Reading a minibinder's interface with a bacterial DUF132 protein

The surface this binder covers is mostly helical, edged by loops and a little strand. It belongs to a bacterial DUF132-containing protein, shown here as what may be a single domain.

The target sequence is: MTKVVLDTNVFVSAIITPQGKSARILRLVWEGKIQMVTSADIMSEIRDVLLYSKIRKYHLRTPEQIETYLEDVVGFSEVTCGQLKIDAVKSDPADNKIIECALEGNVDFIISGDRHLLNLINYQGIKIVAPSTFLESITD

The 66-residue minibinder starts as: SDEEAEKFLAFLKRMFGEEPPPEEKEIYRKAGREKLEELRRQGLSPSEIKRKLQQYLYRIYEKNRQ

Predicted complex (target, then binder):
């Protein structure tokens, strides 16, 4: 089964744009067609972004509804222990957390819209792709 | 126990605003009980059982919408 890590912005985009490509990727996770891997640090960042007032106007969830949503996401995910620390993207702890999680989880893909991650193309056998590229790779 | 099926039904309402009719809710309860028994026989961890069960119920939901 294909295993993936989603960066924070892909996650947030999935919530804000329910008919978009990022949301379609989350539906594949709910269906069990792909396995999502995450970490406590990644989930904490997603929570912080979703609580930001400029983002809340797009999804209209209360803080309690955000917590329940994140609990659901964790329930569909494999959660890594968060002990691996690397400096794959210099001076970018947020991007390194994504790669650390991906390595600990032995994932096939990092799905990201971030140019810093995408420019790596591949990290230790892990493919780094945009949401549209990922969806094309699994469509027959 | 129907606990996991009830969690799934609550997930549908929270995530999609969906509430199946009472007869369809029983479909999820029955499927949940049968799949839980199957998954327990596989020797999976509790977290793996919960995840696989929720994904199984979600696939039933998606098929019912098509």
């Amino acid at each position: 089964m294909t295993k993936v890590v989603l960066d924070t912005n892909v996650f947030v985009s999935a919530i804000i744009t329910p008919q978009g490509k990022s949301a379609r990727i989350l539906r594949l996770v709910w269906e069990g067609k792909i396995q999502m891997v995450t970490s406590a640090d990644i989930m904490s960042e997603i929570r912080d972004v979703l609580l930001y007032s400029k983002i809340r106007k797009y999804h209209l969830r209360t803080p309690e509804q955000i917590e329940t949503y994140l609990e659901d996401v964790v329930g569909f995910s494999e959660v890594t222990c968060g002990q691996l620390k690397i400096d794959a993207v210099k001076s970018d702890p947020a991007d390194n957390k994504i790669i650390e999680c991906a390595l600990e989880g032995n994932v096939d893909f990092i799905i990201s819209g971030d140019r810093h991650l995408l420019n790596l193309i591949n990290y230790q056998g892990i493919k780094i792709v945009a949401p549209s590229t990922f969806l094309e790779s699994i469509t027959d | 126990s129907d606990e996991e099926a009830e969690k799934f039904l609550a997930f549908l309402k929270r995530m999609f605003g969906e509430e199946p009719p009472p007869e369809e809710k029983e479909i999820y309860r029955k499927a949940g009980r049968e799949k839980l028994e199957e998954l327990r026989r596989q020797g999976l961890s509790p977290s793996e059982i919960k995840r696989k069960l929720q994904q199984y119920l979600y696939r039933i939901y998606e098929k019912n919408r098509q």

Nothing here is measured: the structures are predictions, and every judgment about binding is inferred from them. The starting design has no reliable placement on the target. Each mutant is made from the running best and compared with it, and only mutations expected to help are carried forward.

What does Y58->F do in the binder's third helix? It is expected to make little difference, so it is left behind. With the hydroxyl removed, the ring settles against target W30 and E31, though the unplaced starting design offers no contacts for comparison.

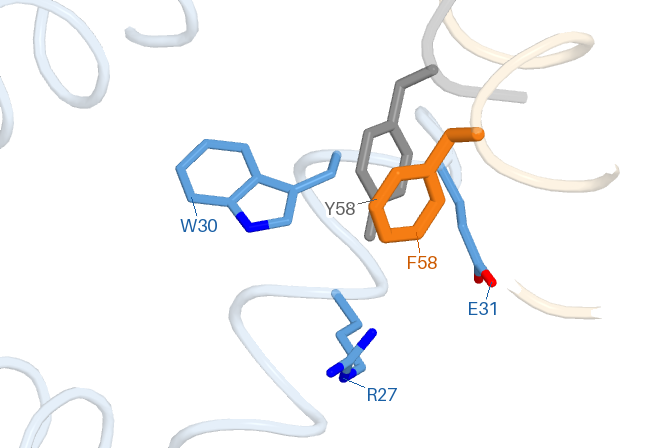
Y58->F beside target R27, W30 and E31, with the old side chain gray, the new one orange and target residues blue. Here and below, any dashes link polar atoms that lie close in one sampled model; the description keeps to bonds found in a majority of the models.

How about R14->Y in the first helix together with Q54->M in the third? The pair is expected to hurt. Neither design docks convincingly, so contacts cannot say why.

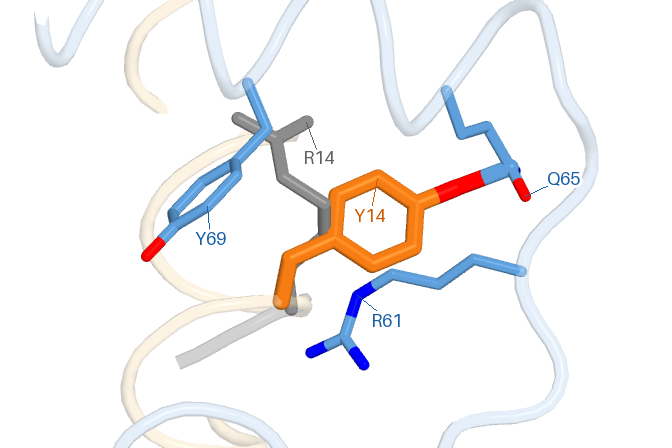
R14->Y near target R61, Q65 and Y69, with the binders superimposed.

What happens with Q55->R, also in the third helix? This mutation is expected to help, and the mutant becomes the running best. The binder now has a credible position, with R55 hydrogen-bonding to the backbone of target V29 and W30 and resting against E31, G32 and F76. Arginine's reach and hydrogen-bond donors probably suit the backbone carbonyls exposed where a target helix ends.

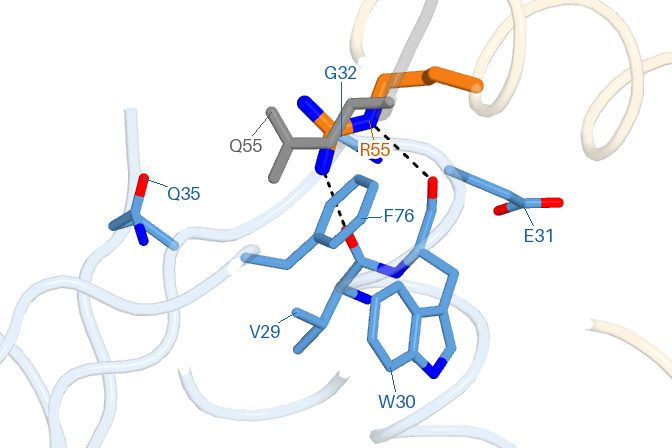
Q55->R with target V29, W30, E31, G32, Q35 and F76.

What follows from E18->R in a binder loop? It is expected to hurt badly. E18 forms a salt bridge with target R27, whereas the mutant cannot be placed reliably. Reversing the charge plausibly turns attraction into repulsion.

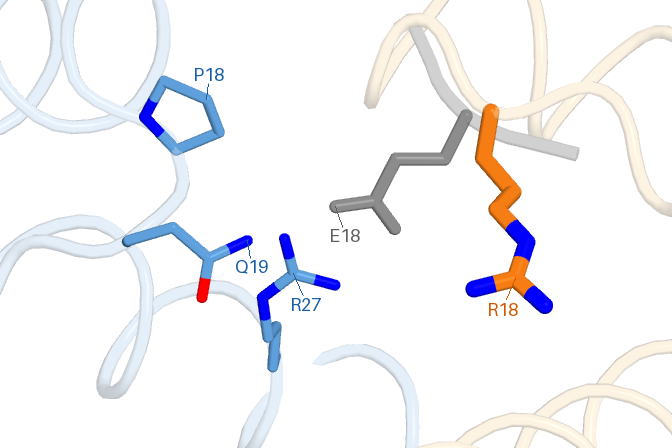
E18->R near target P18, Q19 and R27, with the binders superimposed.

How do R51->L and Y58->F fare together in the third helix? They are expected to help, and both join the running best. Leucine keeps arginine's contact with target F76, offering that ring an entirely nonpolar partner. F58 gives up tyrosine's hydrogen bond to target R27 but still lies against R27, W30 and E31. This mutant alone cannot divide the credit.

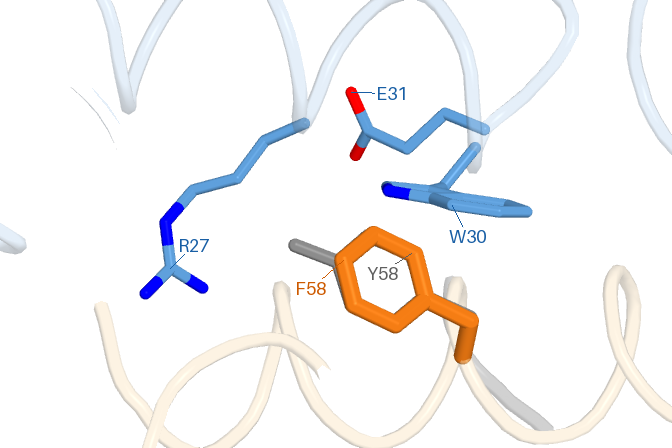
Y58->F against target R27, W30 and E31.

And F16->L, in the first helix? Here the change is expected to hurt a great deal. F16 presses against target R27 and W30, but with leucine no dependable complex emerges. A broad ring may fit the flat arginine and tryptophan groups better than a smaller, branched side chain does.

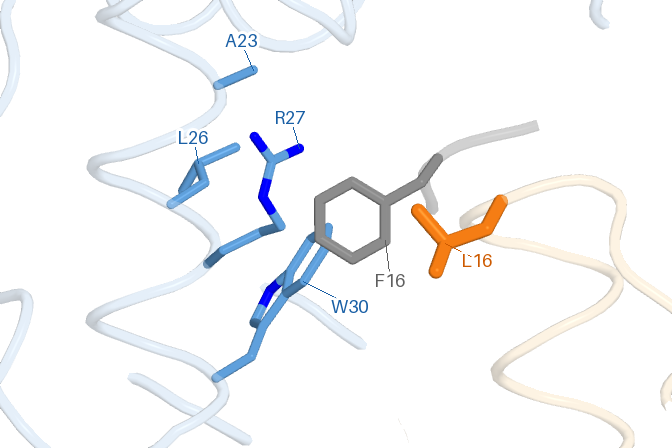
F16->L near target A23, L26, R27 and W30.

What comes of pairing K7->E in the first helix with Q54->M in the third? The combination is expected to help and enters the running best. Binder position 7 has no lasting contact with the target in either form, and position 54 only grazes target F76 before and after. The contacts leave the gain unexplained.

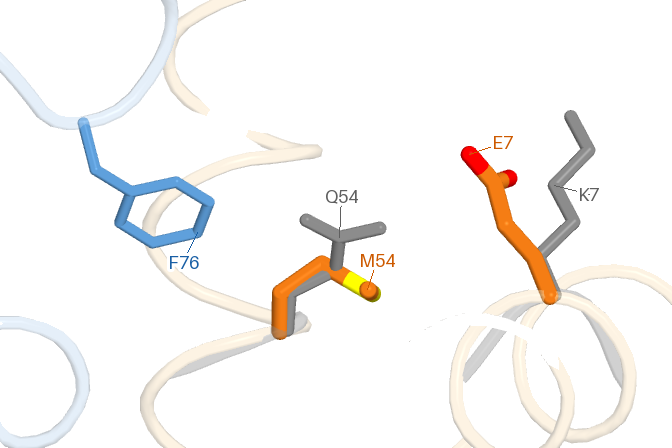
Q54->M and K7->E, with target F76 drawn.

What is the effect of R59->Y in the third helix? Predicted binding suffers: the swap is expected to hurt severely. R59 touches target E31 and hydrogen-bonds to its backbone, while tyrosine finds no steady partner. Binder R55 also loses its bond to the target W30 backbone, although binder F11 reaches target F76. A rigid ring seems a poor substitute for a long, flexible donor here.

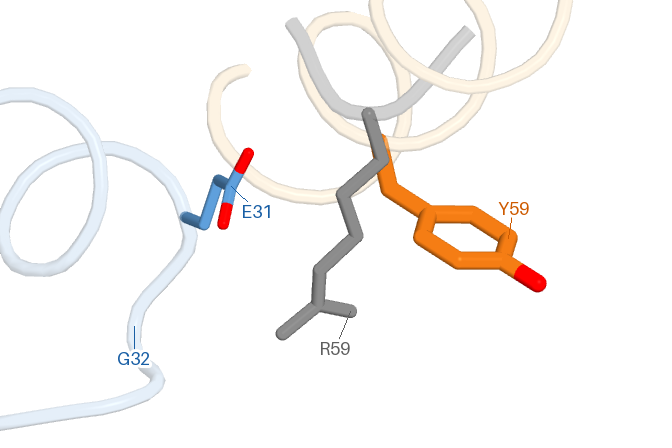
R59->Y beside target E31 and G32.

Farther along that helix, what does E62->S bring? It is expected to hurt considerably. E62 makes a salt bridge with target R27 while lying against the similarly charged E31. Serine removes that like-charge pairing but loses the bridge and only brushes E31, and binder F11 meeting target F76 does not compensate. The bridge appears to outweigh the repulsion.

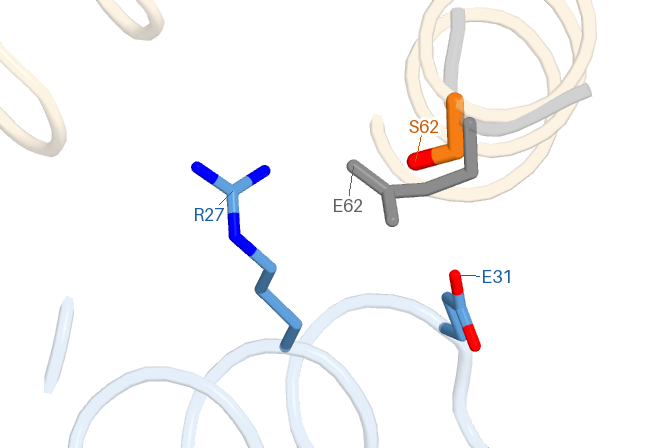
E62->S with target R27 and E31.

What about E62->V at the same spot? This is also expected to hurt greatly. Valine preserves the contact with target E31, and binder R65 no longer sits near the like charge of target R27, but the salt bridge is gone. Serine and valine both lack a negative charge, the likeliest common cause.

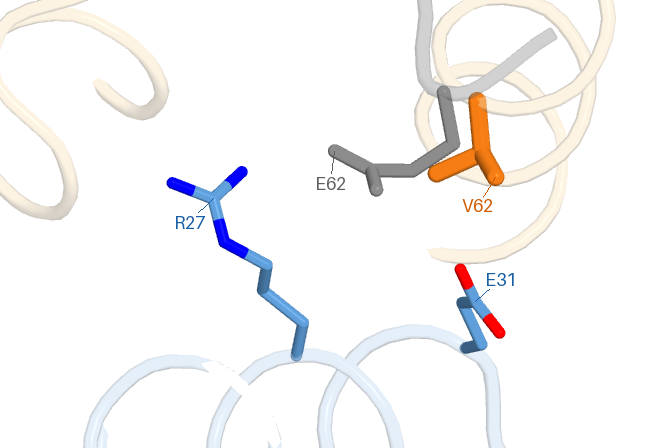
E62->V with target R27 and E31.

How does F58->L turn out? It is expected to hurt substantially. Leucine still meets target W30 and E31 but loses phenylalanine's contact with R27. Binder F11 gains target F76 and binder R65 moves clear of R27, to no avail. Spanning this patch seems to take more than nonpolar character alone.

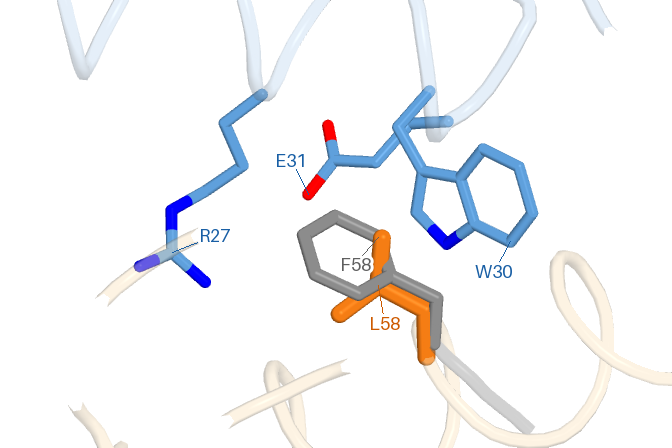
F58->L against target R27, W30 and E31.

What if R14->I in the first helix accompanies E62->Q in the third? Together they are expected to hurt sharply. In the running best, R14 forms a salt bridge with target D72, touches T68 and shares a backbone hydrogen bond with R61, while E62 pairs with target R27. The mutant lacks both charges and has no trustworthy placement. Either loss could be responsible.

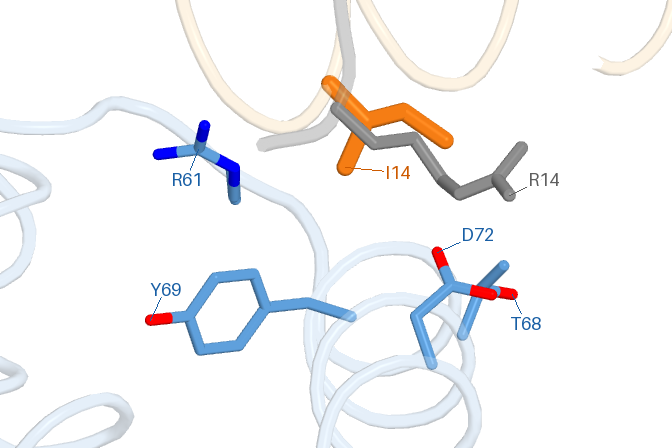
R14->I near target R61, T68, Y69 and D72, with the binders superimposed.

Where does the reversal F58->Y lead? Restoring the hydroxyl is expected to hurt a lot. Tyrosine regains its hydrogen bond to target R27 and keeps E31, but no longer packs against R27 or W30, and binder E62 slips off target E31. In this design the hydroxyl may pull the ring out of position. Since the exchange was neutral in the starting design, the preference for phenylalanine seems to depend on its surroundings.

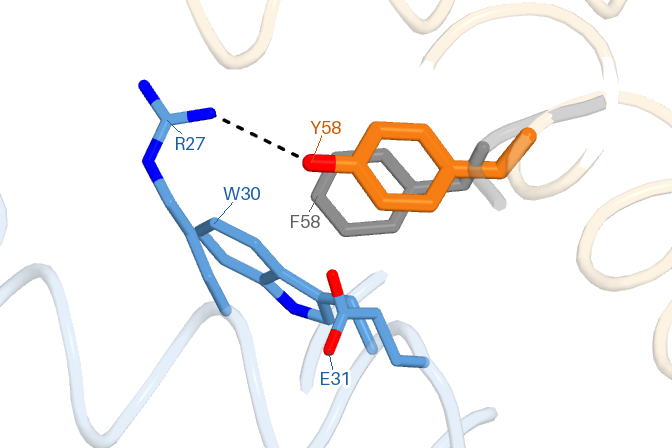
F58->Y against target R27, W30 and E31.

Back in the first helix, what does M15->W do? It is expected to help, giving a new running best. Methionine touches target W30, Y69 and D72. Tryptophan keeps these, extends to target I15, L26 and V73, and hydrogen-bonds to D72. Binder F11 also meets target F76, and binder R14 gains a backbone hydrogen bond with target Y69. The large indole probably fills a nonpolar hollow while its NH satisfies the acid at the rim.

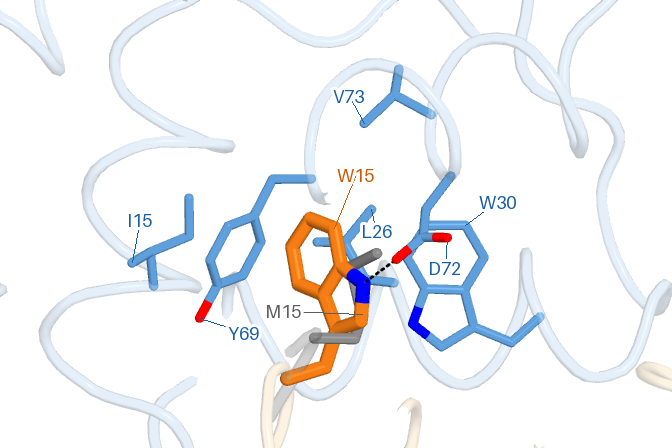
M15->W among target I15, L26, W30, Y69, D72 and V73.

One turn away, how does F11->Y compare? The added hydroxyl is expected to hurt. F11 lies against target W30, D72 and F76. Tyrosine keeps W30, touches Y69 and hydrogen-bonds to D72, but leaves F76. Its neighbours rearrange: binder R14 and W15 pick up contacts around target Q65, and R14 loses T68, Y69 and its salt bridge with D72. The new bond may cost more than it supplies.

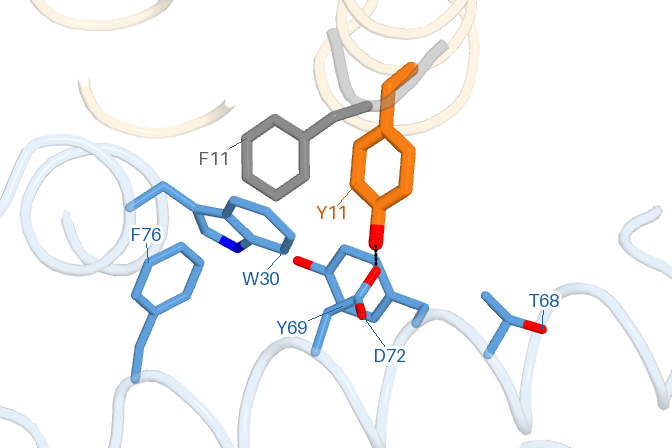
F11->Y with target W30, T68, Y69, D72 and F76.

What does the third helix make of R55->Y? This mutation is expected to hurt heavily. Arginine bonds to the backbone of target V29 and W30 and lies along E31, G32 and F76, whereas the tyrosine mutant has no convincing position. Like the original glutamine, tyrosine lacks the charged tip that seems to anchor this spot.

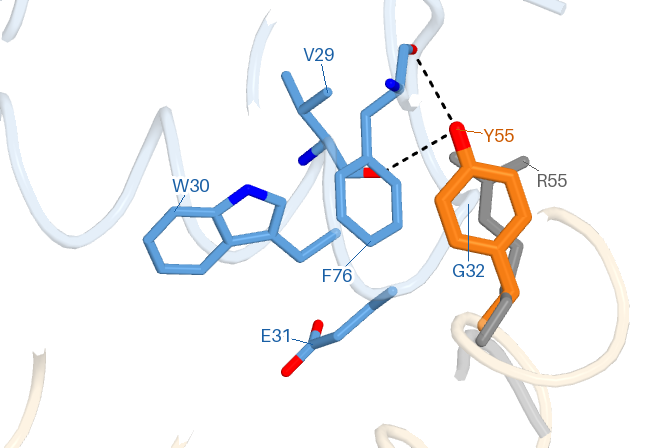
R55->Y near target V29, W30, E31, G32 and F76.

And what of P20->F in a binder loop? It is expected to help and passes into the running best. Neither side chain holds a steady contact with the target, so any effect is presumably indirect. Binder M54 now rests on target F76, and binder R55 gains a hydrogen bond to target Q35 while losing the one to the V29 backbone. Binder F16 leaves target A23, and binder E18 loses its bridge to target R27. These mixed shifts give no clear reason for the gain.

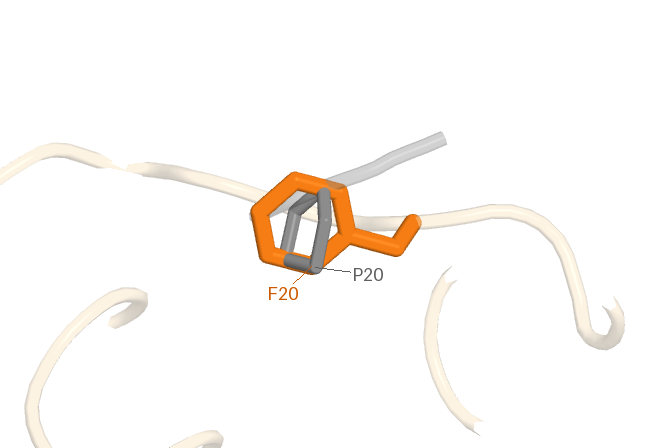
P20->F with the binders superimposed and no target residue near enough to draw.

What results from F11->W in the first helix with L51->I in the third? The two are expected to hurt markedly. Tryptophan retains the contacts with target W30, D72 and F76, but isoleucine leaves F76 and merely skims G75. Binder W15 loses target I15, binder R59 stops packing on target E31, and binder R55 trades target Q35 for the V29 backbone. Extra bulk or altered branching could disturb the fit, and the two cannot be separated.

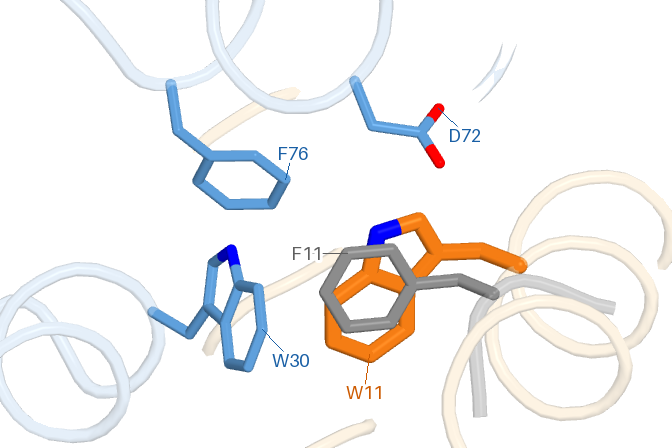
F11->W against target W30, D72 and F76.

The best design overall carries K7->E, M15->W, P20->F, R51->L, Q54->M, Q55->R and Y58->F. It has a confidently modelled interface and is predicted to bind far better than the start.

Its sequence is: SDEEAEEFLAFLKRWFGEEFPPEEKEIYRKAGREKLEELRRQGLSPSEIKLKLMRYLFRIYEKNRQ

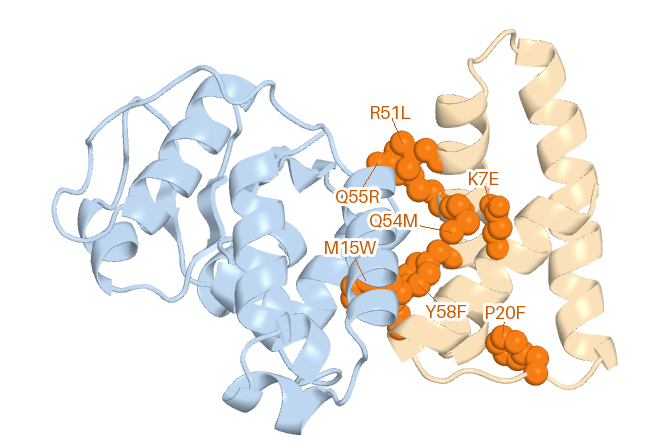
The final complex, with the target pale blue, the binder pale orange and side chains that differ from the start as orange spheres.

For this target, the predictions favor surrounding its W30 with aromatic side chains: phenylalanine at binder positions 11, 16 and 58, and tryptophan at 15, which also reaches the nonpolar hollow and bonds to target D72. Binder L51 and M54 cover target F76, though neither was tested alone. Around this core, the predictions favor arginine at binder 55 and 59, near the helix end at target E31, and glutamate at binder 62, facing target R27. Binder R14 pairs with target D72 and looks worth keeping, although it was only changed alongside other residues.

In the docked designs, the predictions argue against shrinking the rings at binder 16 or 58 to leucine, adding hydroxyls at 11 or 58, replacing the arginines at 55 or 59 with tyrosine, removing the acid at 62, or putting a positive charge at 18, near target R27.